Mutating a minibinder against a Desulfovibrionaceae tautomerase family protein

The target is a tautomerase family protein from Desulfovibrionaceae.

Target sequence: MPQVRINMIKGRSRAEKLAVSGVVRQAMASALGVPESGTNHRFVEFQREDWILPEGASERFVLIEATLFAGRSSQAKGDFYAAVTAGLTALGVPESDVLIVLIEGPRENWGLRGGQRADLIDMGYRVGV

Starting binder, the first baseline: HDRLEREREFEEEFERALRRLLRQQRRNARRVAREIAEAEESGGEDGVSPGEAARAFTAVAVSQAVDLAAFLRRWRRERRRRRRD

Folding the sequences together gives this model.
């Protein structure tokens, strides 16, 4: 079950944030095989002075960090990045302002459903994409 | 005839996978619409404008178009692979 942190500079509207969440949710389902019911998205917004951006980035910079079970192919990840970036570009975020980081780990690194290791329970979906 | 049966089975798999993708896209679009409607109701001066809503729906639609293109490329590749087998 992926956890997603969406990092941005303050100032985007509620609708824009909901759109970003919707874009990520769809791409997770279609490219990475994550059920849309498993959505866990958090927005972390910064004052401009609290984020030293990479050279060439604008105030529209968006960093998407997702933690997920290991096992997806490089192609599935590429499809995910393309779909998310296309949606953000449609919102006026230049492609150069989109950074996506996937942080993978084995299932035993998740403790959930009453403190259980995720490798010991049936999560209702498989990761082989 | 075994070749025809395998081809029929592949087309059925493709159709099922396509229907699943389209259902996922429709559910997601409905969810975004619901979330925006809820934000409009609670938002007062900070509510969602029609222009903002339109941009949000456009962004989701653009992402969905990319998803569909990737889906079709994957299935074309799979069809070519099965022809070699």
């Amino acid at each position: 079950m992926p956890q997603v942190r969406i990092n941005m500079i303050k100032g985007r509207s509620r609708a824009e944030k909901l759109a970003v969440s919707g874009v990520v949710r769809q791409a997770m389902a279609s490219a990475l095989g994550v059920p849309e019911s498993g959505t866990n998205h958090r927005f972390v917004e910064f004052q401009r002075e609290d984020w030293i951006l990479p050279e060439g980035a604008s105030e529209r910079f968006v960093l998407i960090e997702a933690t997920l079970f290991a096992g997806r192919s490089s192609q599935a990840k590429g499809d995910f990045y393309a779909a998310v970036t296309a949606g953000l570009t449609a919102l006026g975020v230049p492609e150069s302002d989109v950074l996506i980081v996937l942080i993978e780990g084995p299932r035993e690194n998740w403790g959930l459903r009453g403190g259980q290791r995720a490798d010991l329970i049936d999560m209702g979906y498989r990761v082989g994409v | 005839h075994d070749r025809l049966e395998r081809e029929r089975e592949f087309e059925e798999e493709f159709e099922r996978a396509l229907r699943r993708l389209l259902r996922q896209q429709r559910r997601n679009a409905r969810r975004v619409a619901r979330e925006i409607a809820e934000a409009e109701e609670s938002g007062g001066e900070d509510g969602v404008s029609p222009g903002e809503a339109a941009r949000a729906f456009t962004a989701v639609a653009v992402s969905q178009a990319v998803d569909l293109a990737a889906f079709l490329r994957r299935w074309r590749r799979e069809r070519r692979r099965r022809r070699r087998d």

All structures and binding effects here are predictions, not measurements, and may be mistaken.

Q: What happens with Leu21Gly in the binder's first helix and Val48Ile in its connecting loop?

A: The mutant is predicted to bind more weakly, so the baseline stays. Binder Ile48 rests against target Ala15 just as valine does, while Gly21 loses leucine's light touch on target Gln26 and Ser30. Glycine may also loosen the helix, but the effects of the two mutations cannot be separated.

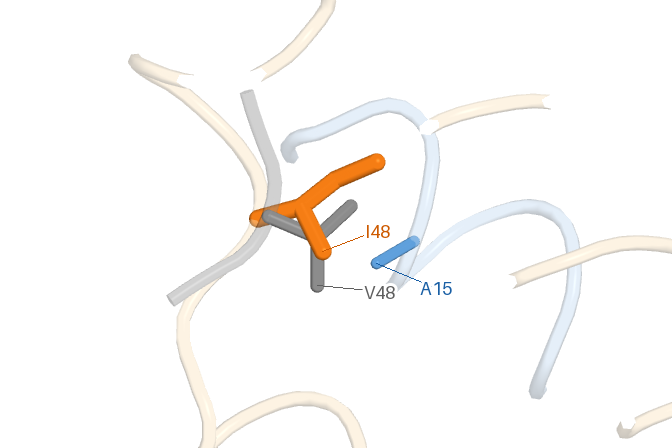
Val48Ile beside target Ala15, with the old side chain gray, the new one orange and target residues blue. Dashes in these pictures mark polar contacts in a single prediction; the text follows the consensus of the predictions, so the two can differ.

Q: How does Arg31His, in the binder's first helix, fare?

A: Computed binding goes down sharply, and the mutation is dropped. Binder Arg31 lies against target Arg25, despite their shared positive charge, and hydrogen bonds to the backbone of target Glu36. Histidine packs against Arg25 and hydrogen bonds to it, but loses the link to Glu36. Arginine's reach seems to matter more than relief from charge repulsion.

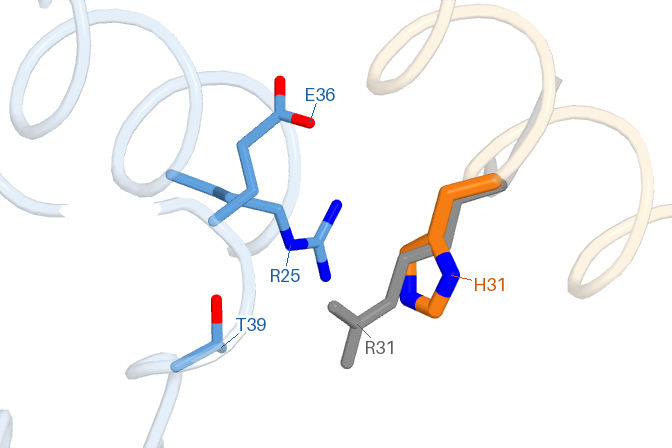
Arg31His with target Arg25, Glu36 and Thr39.

Q: What does Glu40Ala do, late in the same helix?

A: Predicted binding is essentially unchanged, and the baseline keeps Glu40. Neither side chain has a lasting contact with the target, which probably explains why removing the charge matters so little.

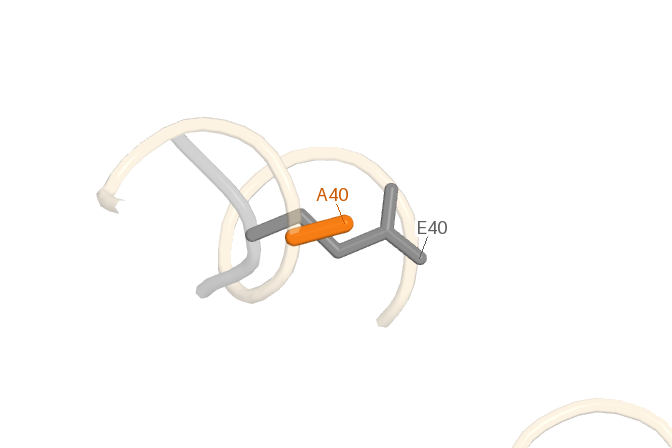
Glu40Ala, with no target residue near enough to draw.

Q: What about Val66Ile, in the binder's second helix?

A: This mutant is far less likely to bind, by the model, and is set aside. Binder Val66 sits against target Ala82, Ala83 and Ala86, whereas the isoleucine version cannot be placed reliably on the target. An alanine-rich surface lets helices approach closely, so there may be no room for even one extra carbon.

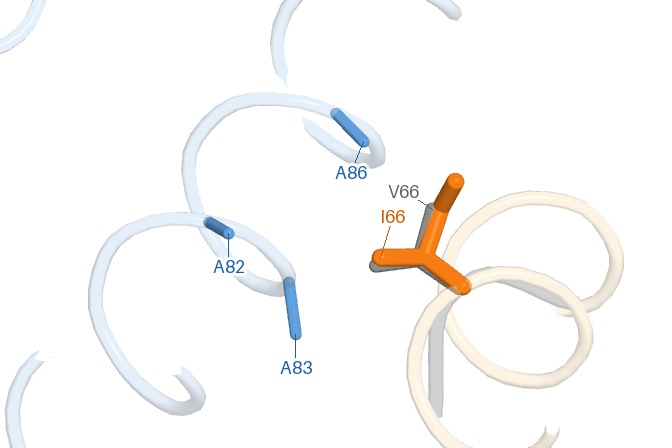
Val66Ile with target Ala82, Ala83 and Ala86.

Q: What if the binder's first helix takes both Gln24Met and Arg31Leu?

A: The pair comes out far behind in the prediction, and neither is kept. Binder Met24 settles against target Ala29 and Glu36, which glutamine only grazes. Leu31 still touches target Arg25, but its side chain cannot hydrogen bond to the Glu36 backbone. That loss echoes Arg31His and is a plausible cause, although methionine may contribute.

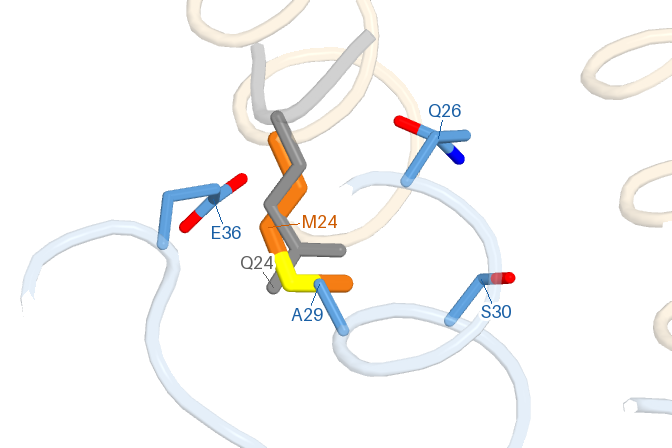
Gln24Met with target Gln26, Ala29, Ser30 and Glu36.

Q: How does the binder respond to Glu35Tyr in its first helix?

A: It is predicted to bind much more weakly, so Glu35 stays. Both side chains lie against target Leu18, but only glutamate forms a salt bridge with target Arg25. Binder Asn28 also loses its hydrogen bond to that arginine. New packing elsewhere apparently cannot make up for depriving Arg25 of these polar partners.

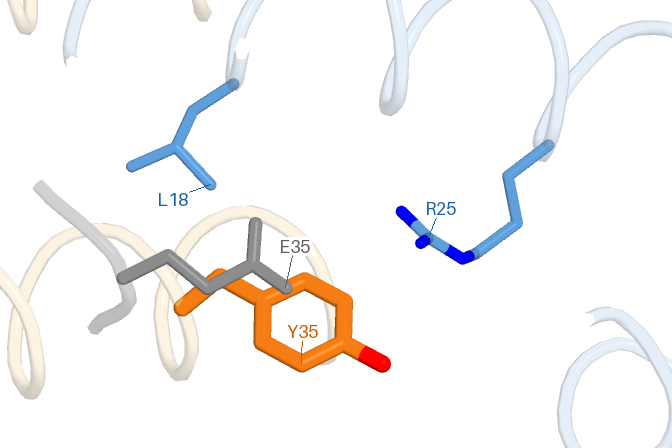
Glu35Tyr with target Leu18 and Arg25.

Q: What follows from Ala56Asp in the binder's second helix?

A: Computed binding falls steeply, and the mutation is discarded. Binder Ala56 brushes target Ala15, Ala19 and Leu91, all nonpolar. The mutant has no dependable bound structure, but a likely problem is that aspartate brings extra bulk and a charge into a tight, greasy space.

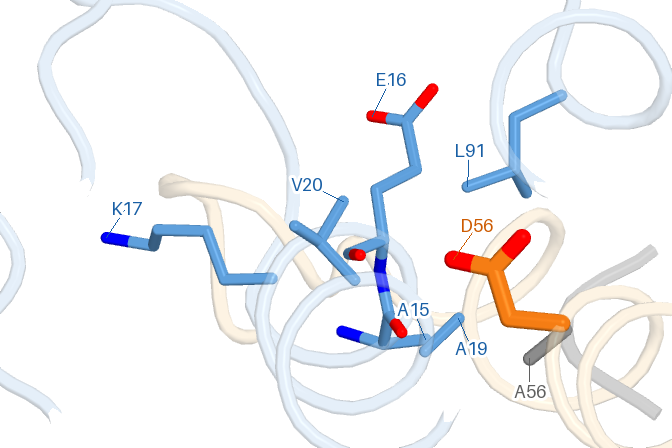
Ala56Asp laid onto the baseline's pose, with target residues including Ala15, Ala19 and Leu91.

Q: Where do Gln25Tyr and Arg31Asn, both in the first helix, leave the binder?

A: It comes out behind in the prediction, and the baseline stands. Binder Tyr25 stays against target Gln26 but loses the backbone hydrogen bond made by Gln25. The short Asn31 hardly reaches target Arg25 and Glu36, and the second helix loses some packing on target Gln26 and Ser30. Either mutation could be responsible.

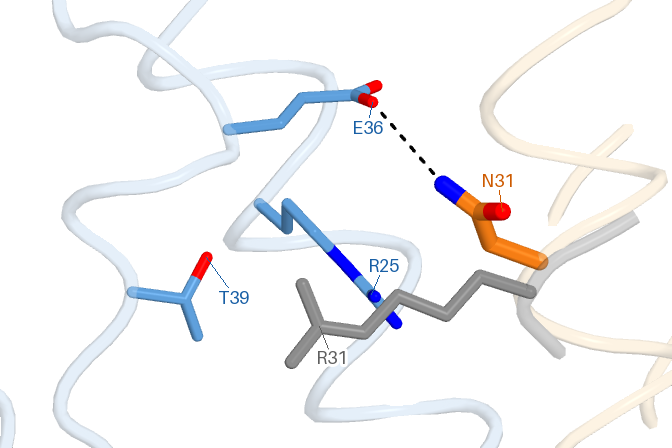
Arg31Asn with target Arg25, Glu36 and Thr39.

Q: What is the effect of Ala59Thr with Gln64Leu, in the binder's second helix?

A: By the model, binding becomes far less likely, and both are dropped. In the baseline, binder Ala59 meets target Gly87 and Leu91, and Gln64 lies against target Gln26. The mutant finds no convincing placement. Threonine may crowd the close approach to glycine, or leucine may suit its polar neighbor poorly.

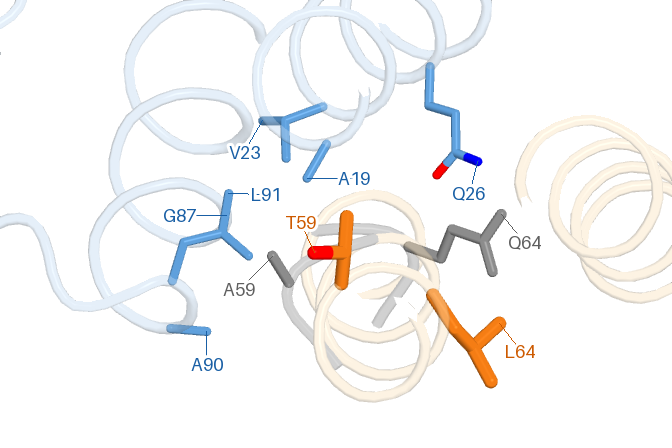
Ala59Thr and Gln64Leu with target residues including Gln26, Gly87 and Leu91.

Q: How does Arg74Met, farther along that helix, compare with the baseline?

A: Computed binding goes down, so Arg74 is retained. The binder's arginine forms a salt bridge with target Asp79, while methionine makes no persistent contact. Methionine is also long and flexible, which suggests that the missing charge is what counts.

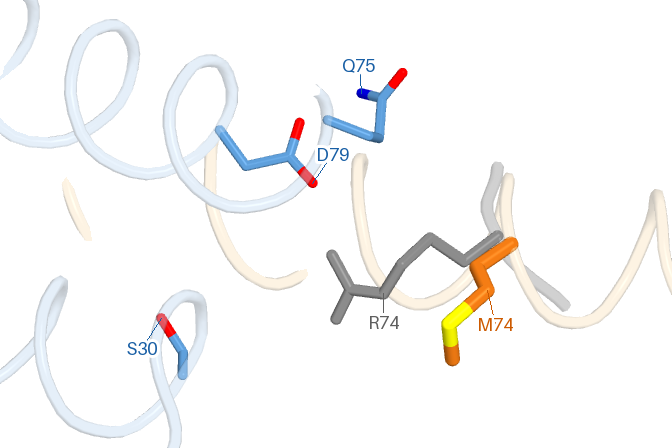
Arg74Met with target Ser30, Gln75 and Asp79.

Q: What happens when Glu52Asn and Val60Lys enter the binder's second helix together?

A: The mutant is predicted to bind far more weakly and is not carried forward. Binder Glu52 hydrogen bonds to target Ser13, and Val60 lightly touches target Ala19 and Val23. With both changed, the bound arrangement is uncertain. A long, charged lysine on that nonpolar surface is a reasonable suspect, but so is the loss of glutamate.

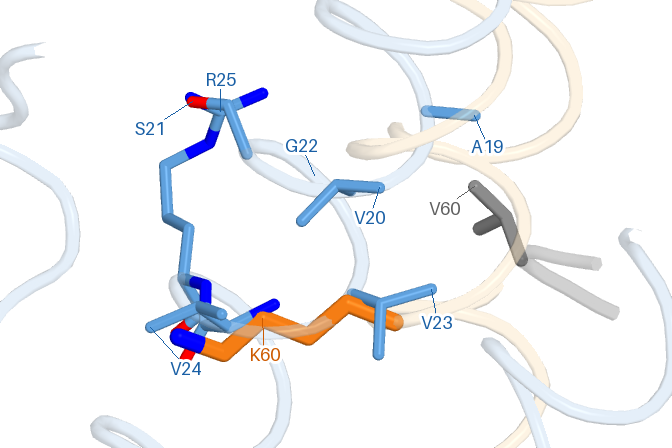
Val60Lys laid onto the baseline's pose, with target residues including Ala19, Gly22 and Val23.

Q: What about Arg20Lys in the binder's first helix with Ser63Ala in its second?

A: Computed binding goes up, and this mutant becomes the baseline. Binder position 20 has no stable target contact in either form. Ala63 keeps serine's packing against target Val23 but gives up its hydrogen bond to the backbone of target Ala83. Nearby, binder Val60 gains packing on target Gly22 and Gln64 a hydrogen bond to target Gln26, while binder Gln25 stops packing there. Alanine may help the helix settle, though neither mutation is tested alone.

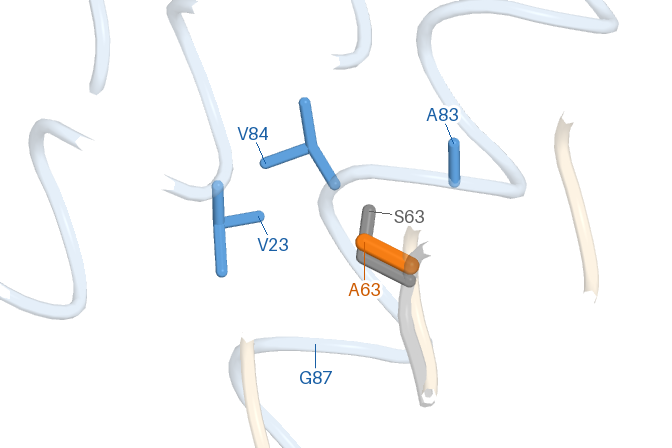
Ser63Ala with target Val23, Ala83, Val84 and Gly87.

Q: What does Asp67Ile do in the binder's second helix?

A: The mutant is less likely to bind, by the model, so Asp67 remains. The binder's aspartate hydrogen bonds to target Gln26 and Ser30. Isoleucine instead packs against those residues and target Ala27 and Ala83. Broader packing appears to be a poor trade for satisfying these polar side chains.

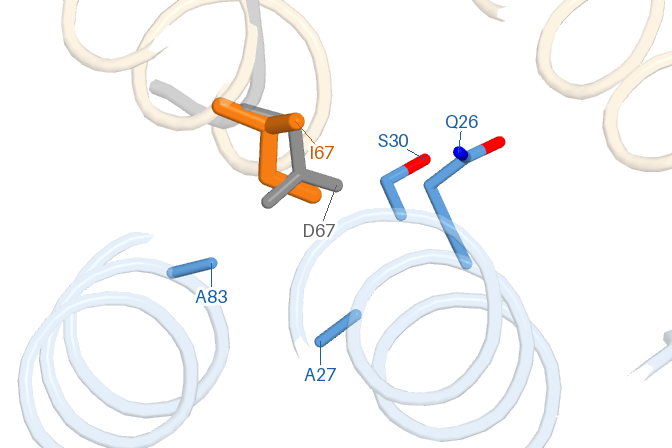
Asp67Ile with target Gln26, Ala27, Ser30 and Ala83.

Q: What if Ala63Ser is combined with Arg77Glu, both in the binder's second helix?

A: The prediction is about level, and the baseline is unchanged. Binder Ser63 regains its hydrogen bond to the backbone of target Ala83, while Glu77 loses arginine's faint contact with target Gln75. Among other shifts, binder Arg73 gains a salt bridge with target Asp79, and Glu52 loses its bond to target Ser13. Gains and losses may cancel, and the tie cautions against crediting Ala63 alone for the earlier improvement.

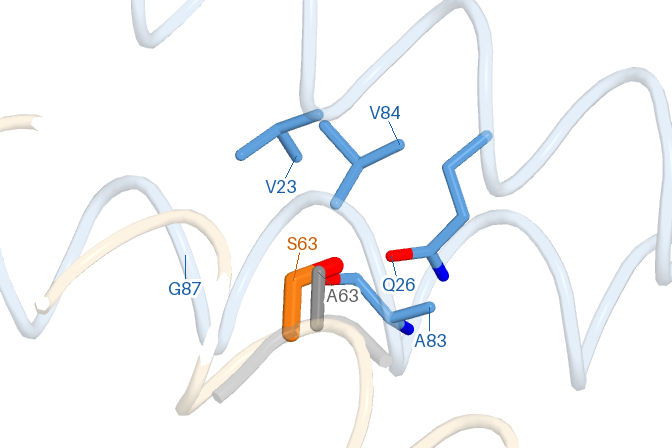
Ala63Ser with target residues including Val23, Gln26 and Ala83.

Q: How do Ala39Val and Gln64Glu, one in each binder helix, fare?

A: Computed binding hardly moves, and neither is adopted. Binder Val39 leans on target Arg14 as alanine does. Glu64 stays against target Gln26 but loses the hydrogen bond, suggesting that this bond is dispensable or that other changes offset it.

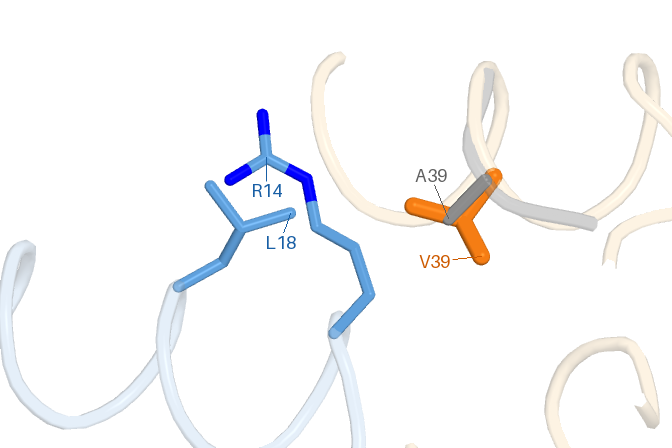
Ala39Val with target Arg14 and Leu18.

Q: What comes of Val32Leu in the binder's first helix?

A: The mutant is predicted to bind more tightly and becomes the baseline. Binder Val32 only skims target Gly22 and Arg25, whereas the longer leucine reaches target Leu18. Elsewhere, binder Asn28 gains a hydrogen bond to target Gln26, Glu52 meets target Ala15, and Val60 takes over from Ala63 against target Val23. The new hydrophobic contact is a likely cause, perhaps aided by leucine's greater preference for helices.

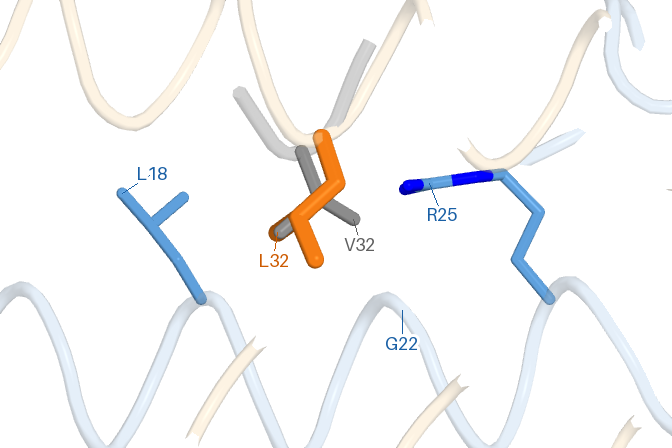
Val32Leu with target Leu18, Gly22 and Arg25.

Q: How does Leu21Ile, earlier in that helix, turn out?

A: It comes out roughly even in the prediction, and Leu21 stays. Both binder side chains make only glancing contact with target Ser30, so their branching probably matters little.

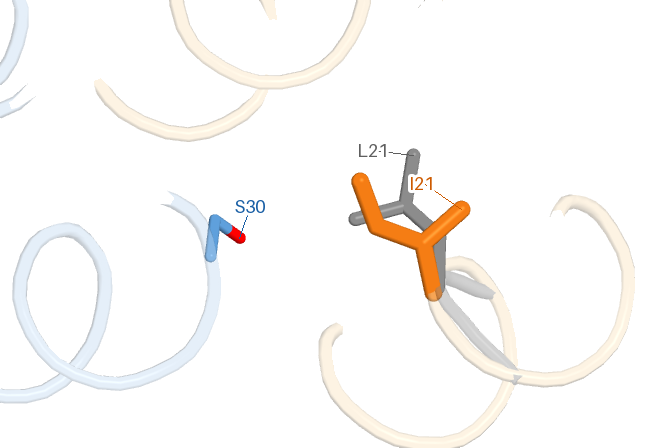
Leu21Ile beside target Ser30.

Q: What does Ser42Glu do, near the end of the binder's first helix?

A: By the model, the mutant is about as likely to bind as the baseline, which is kept. Binder Glu42 forms a salt bridge with target Arg14, which serine scarcely reaches. The contacts do not explain why this brings no gain, though water may compete for both charges.

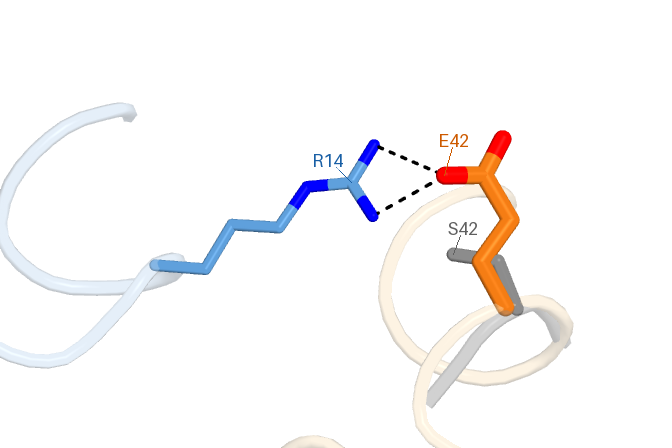
Ser42Glu beside target Arg14.

The best design overall carries Arg20Lys, Val32Leu and Ser63Ala. It is predicted to bind far more tightly than the starting binder, with a confidently modelled interface.

Final sequence: HDRLEREREFEEEFERALRKLLRQQRRNARRLAREIAEAEESGGEDGVSPGEAARAFTAVAVAQAVDLAAFLRRWRRERRRRRRD

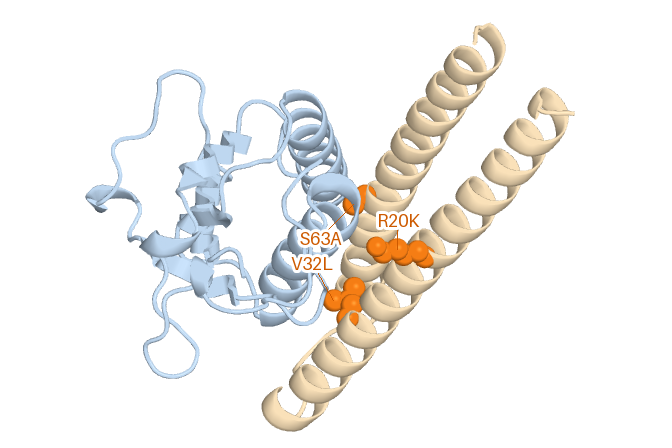
The final complex, with the target pale blue, the binder pale orange and side chains that differ from the start as orange spheres.

The predictions favor a binder with compact side chains against the target's alanine- and glycine-rich helical surfaces: Ala56 by target Ala19, Val66 by target Ala82 and Ala83, and, on the less direct evidence of paired mutations, Ala59 and Val60. Binder position 32 benefits from a longer hydrophobic residue, with leucine reaching target Leu18.

Around this core, they favor specific polar partners: binder Glu35 and Asn28 for target Arg25, a long Arg31 for target Glu36, and Asp67 for target Gln26 and Ser30. Arginine is also preferred to methionine at binder position 74, although its salt bridge to target Asp79 is not among the final design's contacts.

The changes to avoid, by the model, are added bulk or charge in the close-fitting core and nonpolar replacements for those polar partners. Peripheral changes such as Leu21Ile, Glu40Ala and Ser42Glu make little predicted difference, even when a salt bridge appears.